# Side-chain replacements in a minibinder for a DUF7806 protein

The target, a DUF7806 domain-containing protein from Pooideae, or possibly one domain of it: MESRKNAGVKKRKLPNDGTVQEQWPSTEEMRQAVKEMRSELLNLRDDNKQLREDLLGKELQLVKTRTLLVDMEHKLSNTQTLLKDMEHKLSNTQTLLDDIAAQKLADTQEFETEILRLKCLLAEKNDTNNYALVVSPEEIQKQTPVSPARTPVSNRTNTEDCCRRGVCSSGSGTDESSRSCVYHMLVESLVGMKFTLKDETEGLSVAIYHEATGYDFSLTWLEQPDGGEWVYNWSSLGTLEVNSAKKWVTTQGVRFSMDMFSMFFNRISSLIKRGR

The starting 94-residue minibinder: SNAVEALVEQLVQFAVKASAGGDAGEIIEDSIDILTILGVDEEFLRDLFAEMEDNVEEVVRDAREDGSLTNADILQRLDDVADDTEMRIFFALR

Folding the sequences together gives this model.
Amino acid sequence: MESRKNAGVKKRKLPNDGTVQEQWPSTEEMRQAVKEMRSELLNLRDDNKQLREDLLGKELQLVKTRTLLVDMEHKLSNTQTLLKDMEHKLSNTQTLLDDIAAQKLADTQEFETEILRLKCLLAEKNDTNNYALVVSPEEIQKQTPVSPARTPVSNRTNTEDCCRRGVCSSGSGTDESSRSCVYHMLVESLVGMKFTLKDETEGLSVAIYHEATGYDFSLTWLEQPDGGEWVYNWSSLGTLEVNSAKKWVTTQGVRFSMDMFSMFFNRISSLIKRGR
Amino acid sequence: SNAVEALVEQLVQFAVKASAGGDAGEIIEDSIDILTILGVDEEFLRDLFAEMEDNVEEVVRDAREDGSLTNADILQRLDDVADDTEMRIFFALR
């Protein structure tokens, strides 16, 4: 806070002086001076209040301007990326044009060579063969090339029971045995987290652990008469740095519907990626 | 649900930006009306947006008092306020 007038006096302590004849203020002059000092101090207080309000208003305007500046910088960065992509496409197009021109030149040279060869053959035939009968050529051929086909096939629709209750009982982070089902392994690979069934007495609960950060949380499915809901709880944030404004990450017992599951997990994934 | 997610995100982003600029009242009232139609409790929303405004004011105060904060730091903190507000609305949607 910038202050031009920090010299204000909150309480007017009169000098309790003096009273010598050479000082001379009459009682009335002293009373008037005190009255004027009080009025001036009240005006300065009001001015200080107004200046503080104006300063706050300007600071908020500065934040808005800073926010706009960063938005413009983001738009500039996006435009620069688009320009770079267009330059790449232009370069690829130029290369393709150069290749076509080279092929065209090669084809032209080939045709010119064949024309010259045929001209020489005609000249030989005319010089030596004015008296001989010309016999018709017999053979005409044409060919069509055929591209080979390729058919990569991979079908691993395996047992439907592998991720049912109790089947995926890999409870150790070090247990990567073949006892894990294909669905369990696929899900862990796609999300990059370890999934473990937790105590079923709390309902259907899954403990979820992210090795790189140590983030450890659980999702519990609670059956309800009108459907069900997930309950989020956390055990450890590990190395995640969570801004105090993101209170949902450190809130226990948060409930949400199945319809919100993918949104919830996307936000968890974004939180983890930010920590990288 | 994608359309609802996008609507919530846009309402909250506008409310946060308007709060940082000091003029959020109409946006917040309109947002409460819209979200109430979607089934979120009005009293919950009023408390939530009041908390959001307090958090934005804290960001503004810190920007005033801590000259070492970069513009990127300030925007990240505003984004974190928006994320929390959005998530708490998503949790309330049933």

In the starting complex, the binder's fourth helix lay against a hydrophobic target patch that included Trp248, Met260, Met263 and Phe264. The target's Lys246, Lys247, Arg267 and Arg274 formed a positively charged rim. All structures and binding effects described here were computed, not measured.

Each variant was compared with the working design, the best one up to that point.

## L75R

Leu75, in binder helix 4, had no steady target contact. With arginine there, the binder was predicted to bind much as before. Arg75 only grazed target Pro15, while binder Gln13 and Phe14 gained contact with target Trp24, apparently to little effect. Leucine stayed.

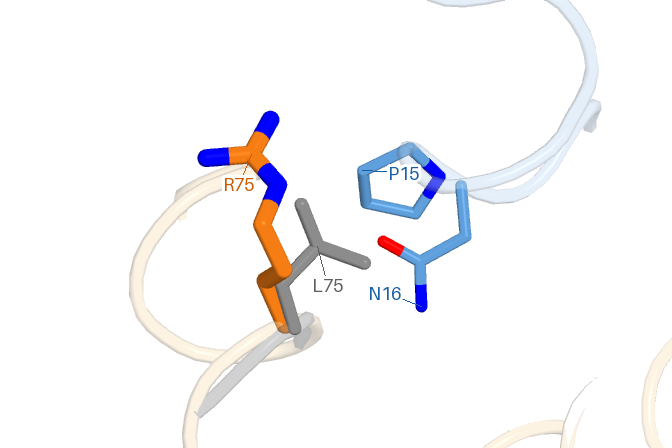
L75R near target Pro15 and Asn16, with the old binder overlaid on the new pose, the old side chain gray, the new one orange and target residues blue. The close-ups each come from a single predicted structure, whose polar contacts are dashed; the text goes by what most predictions agree on, which may be fewer bonds.

## I74M

Neighboring Ile74 also lacked a steady target contact. When methionine was introduced, the computed verdict was impaired binding. Met74 found no partner either, but the pose shifted, and binder Glu5 left target Met263 and took over Glu9's salt bridge to target Arg267. Altered packing within the binder may have caused the shift. The replacement was dropped.

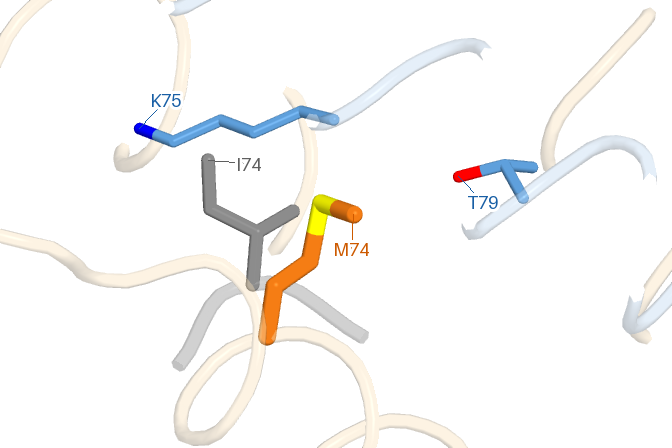
I74M with target Lys75 and Thr79, the old binder overlaid on the new pose.

## L78H

Binder Leu78, another helix 4 residue without a steady target contact, became histidine. Predicted affinity rose, and this became the working design. His78 did not engage the target, and although binder Gln76 now touched target Arg276, the contacts did not clearly explain the gain.

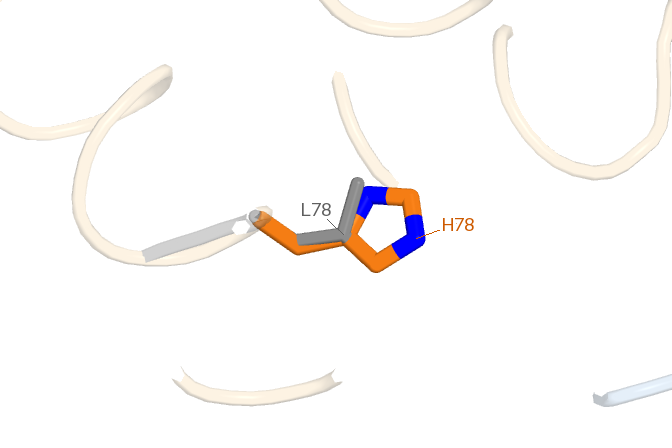
L78H, with the old binder overlaid on the new pose and no target residue near enough to draw.

## D83F

Binder Asp83 touched target Lys246, hydrogen-bonded to Trp248 and formed a salt bridge with Arg267. When phenylalanine replaced it, modelled binding weakened. Phe83 merely rested against Arg267. Losing a negative charge beside the positive rim probably outweighed a new hydrogen bond between binder Asn55 and target Ser244. Aspartate stayed.

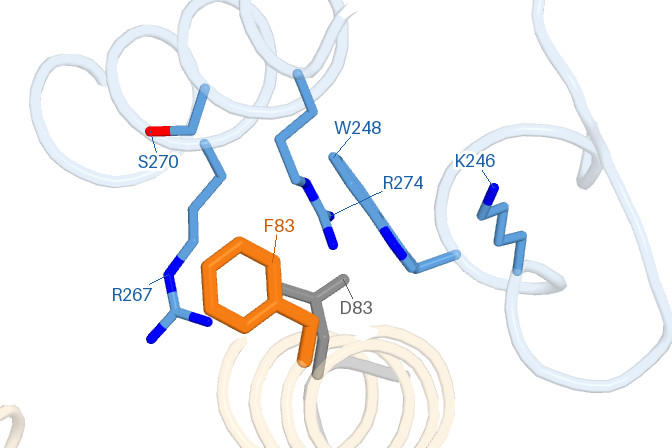
D83F among target Lys246, Trp248, Arg267 and Arg274.

## Q76E

Binder Gln76 hydrogen-bonded to target Arg274 and touched Arg276. With glutamate there, the binder was expected to bind about as well as before. Glu76 formed salt bridges with those arginines, but such pairs may barely repay the cost of shedding water. The replacement was not kept.

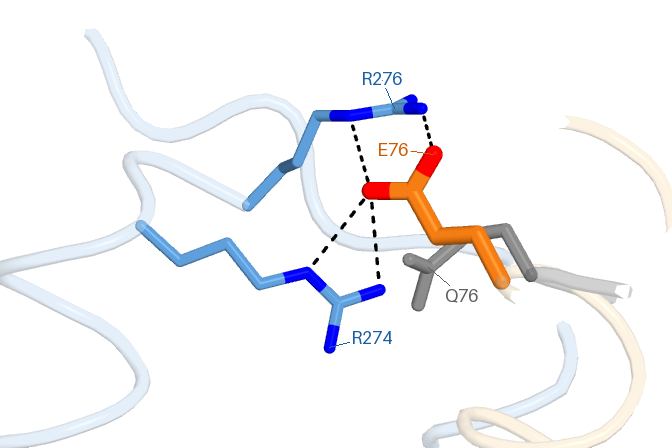
Q76E beside target Arg274 and Arg276.

## R94Q

In the working design, the binder's terminal Arg94 formed a salt bridge with target Asp226. For glutamine, the predicted verdict was essentially no change in binding. Gln94 traded that bridge for contact with target Phe256, suggesting that the charge pair was dispensable. Arginine remained.

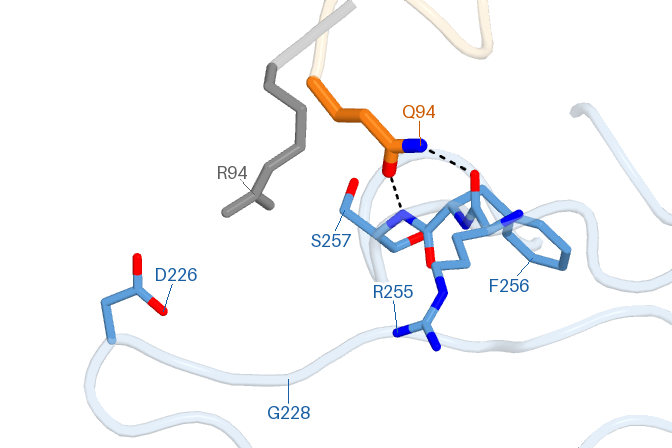
R94Q near target Asp226, Arg255 and Phe256.

## K17R

Lys17, in binder helix 1, lay against target Trp24 and Met30 and was changed to arginine. Computed affinity was neither clearly raised nor lowered. Arg17 kept the same partners, so either long, positive side chain seemed to serve. Lysine stayed.

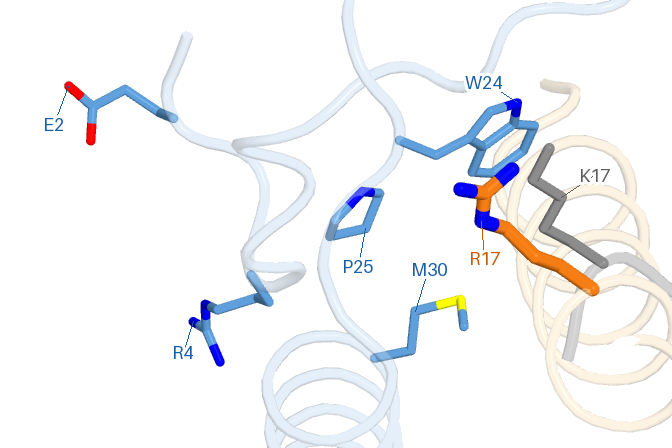
K17R with target Trp24, Pro25 and Met30.

## M87Y

Binder Met87 nestled among target Trp248, Met263, Phe264 and Arg267. When tyrosine was introduced, predicted binding weakened greatly. The complex could not be modelled reliably, leaving the new contacts unknown. A pocket suited to flexible methionine probably could not accommodate a rigid ring with a polar tip. The variant was discarded.

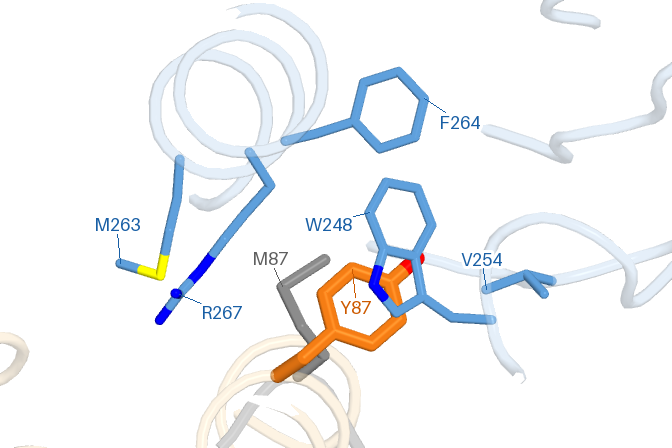
M87Y with target Trp248, Met263, Phe264 and Arg267.

## R94H

Binder Arg94, still paired with target Asp226, was next replaced by histidine. The binder was predicted to hold the target much as before. His94 only brushed target Ser257, again suggesting that the terminal salt bridge mattered little. The working design was unchanged.

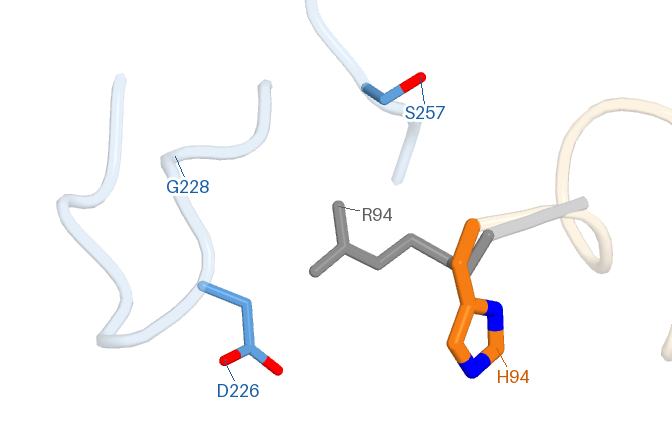
R94H near target Asp226, Gly228 and Ser257.

## L75R alongside His78

Binder Leu75, still without a steady target contact, became arginine in the design carrying His78. The computed verdict was no appreciable change in binding. Arg75 found no lasting partner, which probably explained the indifference, and it was not adopted.

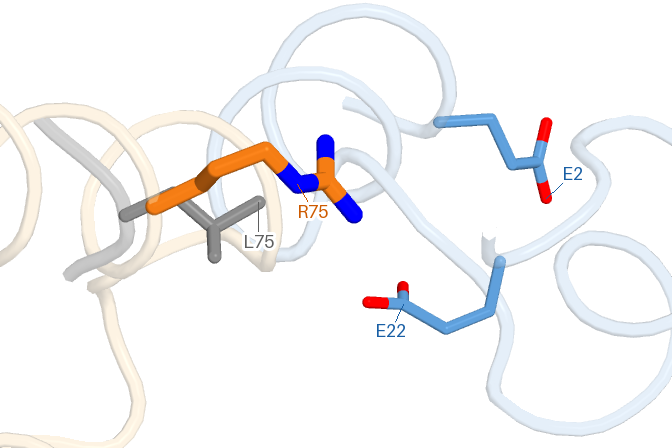
L75R with target Glu2 and Glu22.

## E5Y

Glu5, in binder helix 1, rested against target Met263 and was replaced by tyrosine. Predicted affinity was raised. Tyr5 spread across target Asp259, Met260 and Met263 and hydrogen-bonded to the Met260 backbone. Binder Met87 and Phe91 also reached Met260, though Met87 lost touch with Met263. An aromatic ring likely suited this methionine-rich surface better than a carboxylate did. E5Y joined L78H in the working design.

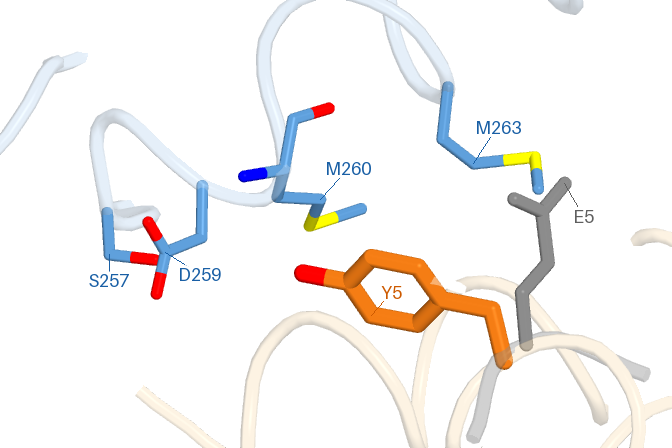
E5Y beside target Asp259, Met260 and Met263.

## D83E

Binder Asp83 now formed salt bridges with target Lys246 and Arg267 and a hydrogen bond with Trp248. When glutamate took its place, modelled binding improved. Glu83 lay against Trp248 and bridged Arg267 and Arg274. Elsewhere, binder Asn55 gained hydrogen bonds to target Ser244, while binder Tyr5 and Asp80 lost theirs to target Met260 and Asn243.

Unlike phenylalanine, glutamate preserved the charge, and its extra length probably helped it reach the arginines. D83E was carried forward.

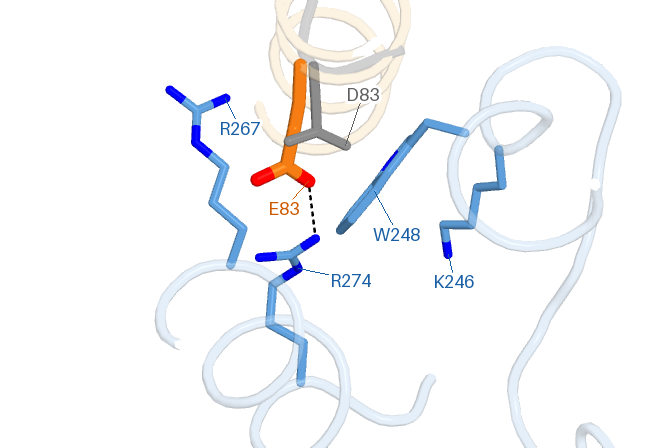
D83E among target Lys246, Trp248, Arg267 and Arg274.

## S31W

Ser31, in binder helix 2, made only glancing contact with target Val34. With tryptophan there, the binder was expected to bind about as before. Trp31 made no steady target contact, and binder Gln10, Leu11 and Phe14 lost packing against target Met37 or Val34. Those contacts may have contributed little. Serine stayed.

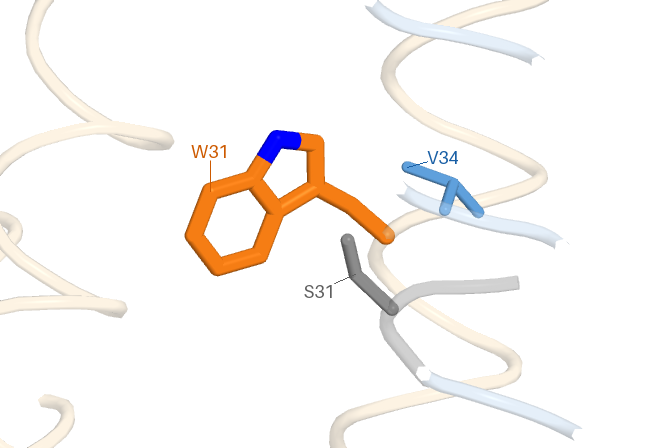
S31W near target Val34.

## F14Y

Binder Phe14 sat against target Trp24, Met30 and Val34. For tyrosine, the predicted verdict was essentially unchanged binding. Tyr14 kept Met30 and hydrogen-bonded to the backbone of target Val9, perhaps offsetting the lost packing. The replacement was set aside.

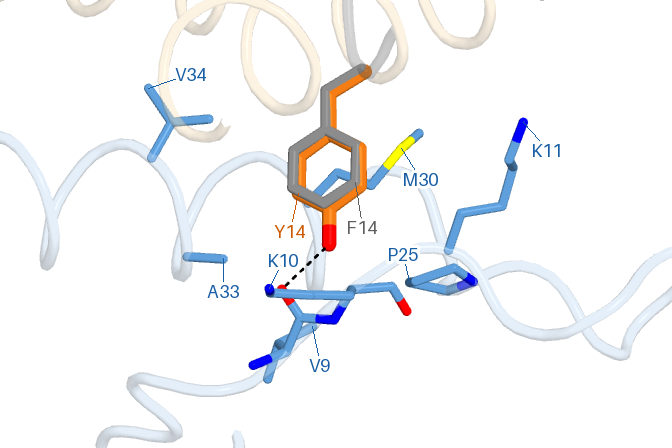
F14Y with target Val9, Met30 and Val34.

## I37E

Ile37, in binder helix 2, touched target Leu41 and Leu42 and was changed to glutamate. Computed affinity stayed about level. Glu37 retained those contacts and added a salt bridge with target Arg45, which may have just balanced the cost of placing charge beside leucines. Isoleucine remained.

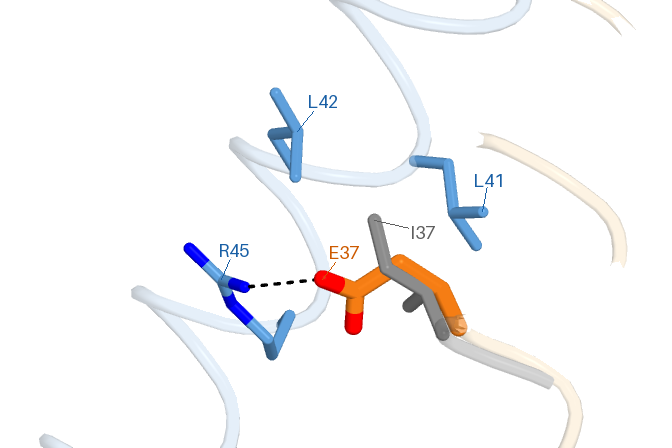
I37E beside target Leu41, Leu42 and Arg45.

## L11F

Binder Leu11 leaned on target Val34. When phenylalanine was introduced, predicted binding was left essentially unchanged. Phe11 contacted target Met37 instead, while binder Gln10, Phe14 and Lys17 lost some packing. The larger ring seemed only to redistribute contacts, and it was not kept.

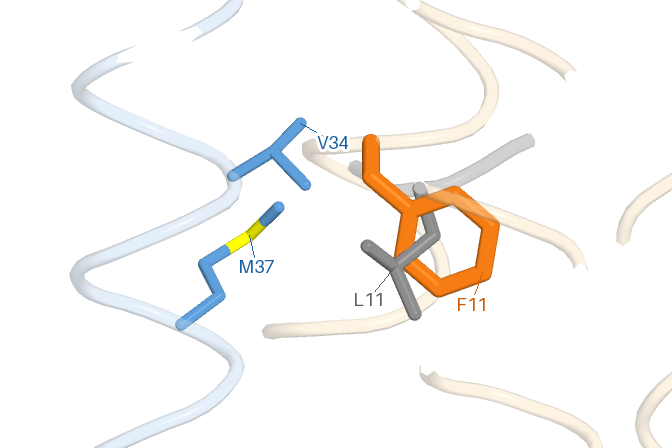
L11F with target Val34 and Met37.

## The final design: L78H, E5Y and D83E

The best design overall: SNAVYALVEQLVQFAVKASAGGDAGEIIEDSIDILTILGVDEEFLRDLFAEMEDNVEEVVRDAREDGSLTNADILQRHDDVAEDTEMRIFFALR

It was predicted to bind far better than the start, with a confidently modelled interface.

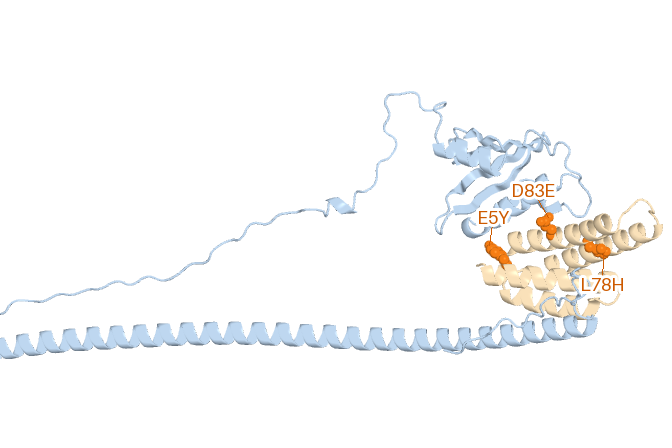
The final complex, with the target pale blue, the binder pale orange and side chains that differ from the start shown as orange spheres.

## What this target wants from a binder

The predictions favored a hydrophobic center on binder helix 4, where Met87, Phe90 and Phe91 covered the target patch around Trp248, Met260, Met263 and Phe264. Of these, only position 87 was varied, and flexible methionine was strongly preferred to tyrosine. At binder position 5, beside the target's methionines, tyrosine was preferred to glutamate.

Around that center, the models favored acidic side chains facing the positive rim. Glutamate did best at binder position 83, and binder Glu9, Glu51, Asp80 and Glu86 also formed salt bridges. Binder Asp84 hydrogen-bonded to the target backbone at Lys247 and Trp248. Histidine was favored at binder position 78, for unclear reasons.

Binder helices 1 and 2 also met the target between Trp24 and Arg45, but the replacements tried there left predicted binding about the same, as did those at binder positions 75, 76 and 94. The predictions argued against tyrosine at binder position 87, phenylalanine in place of the acid at 83, and methionine at 74, even though that position made no steady contact with the target.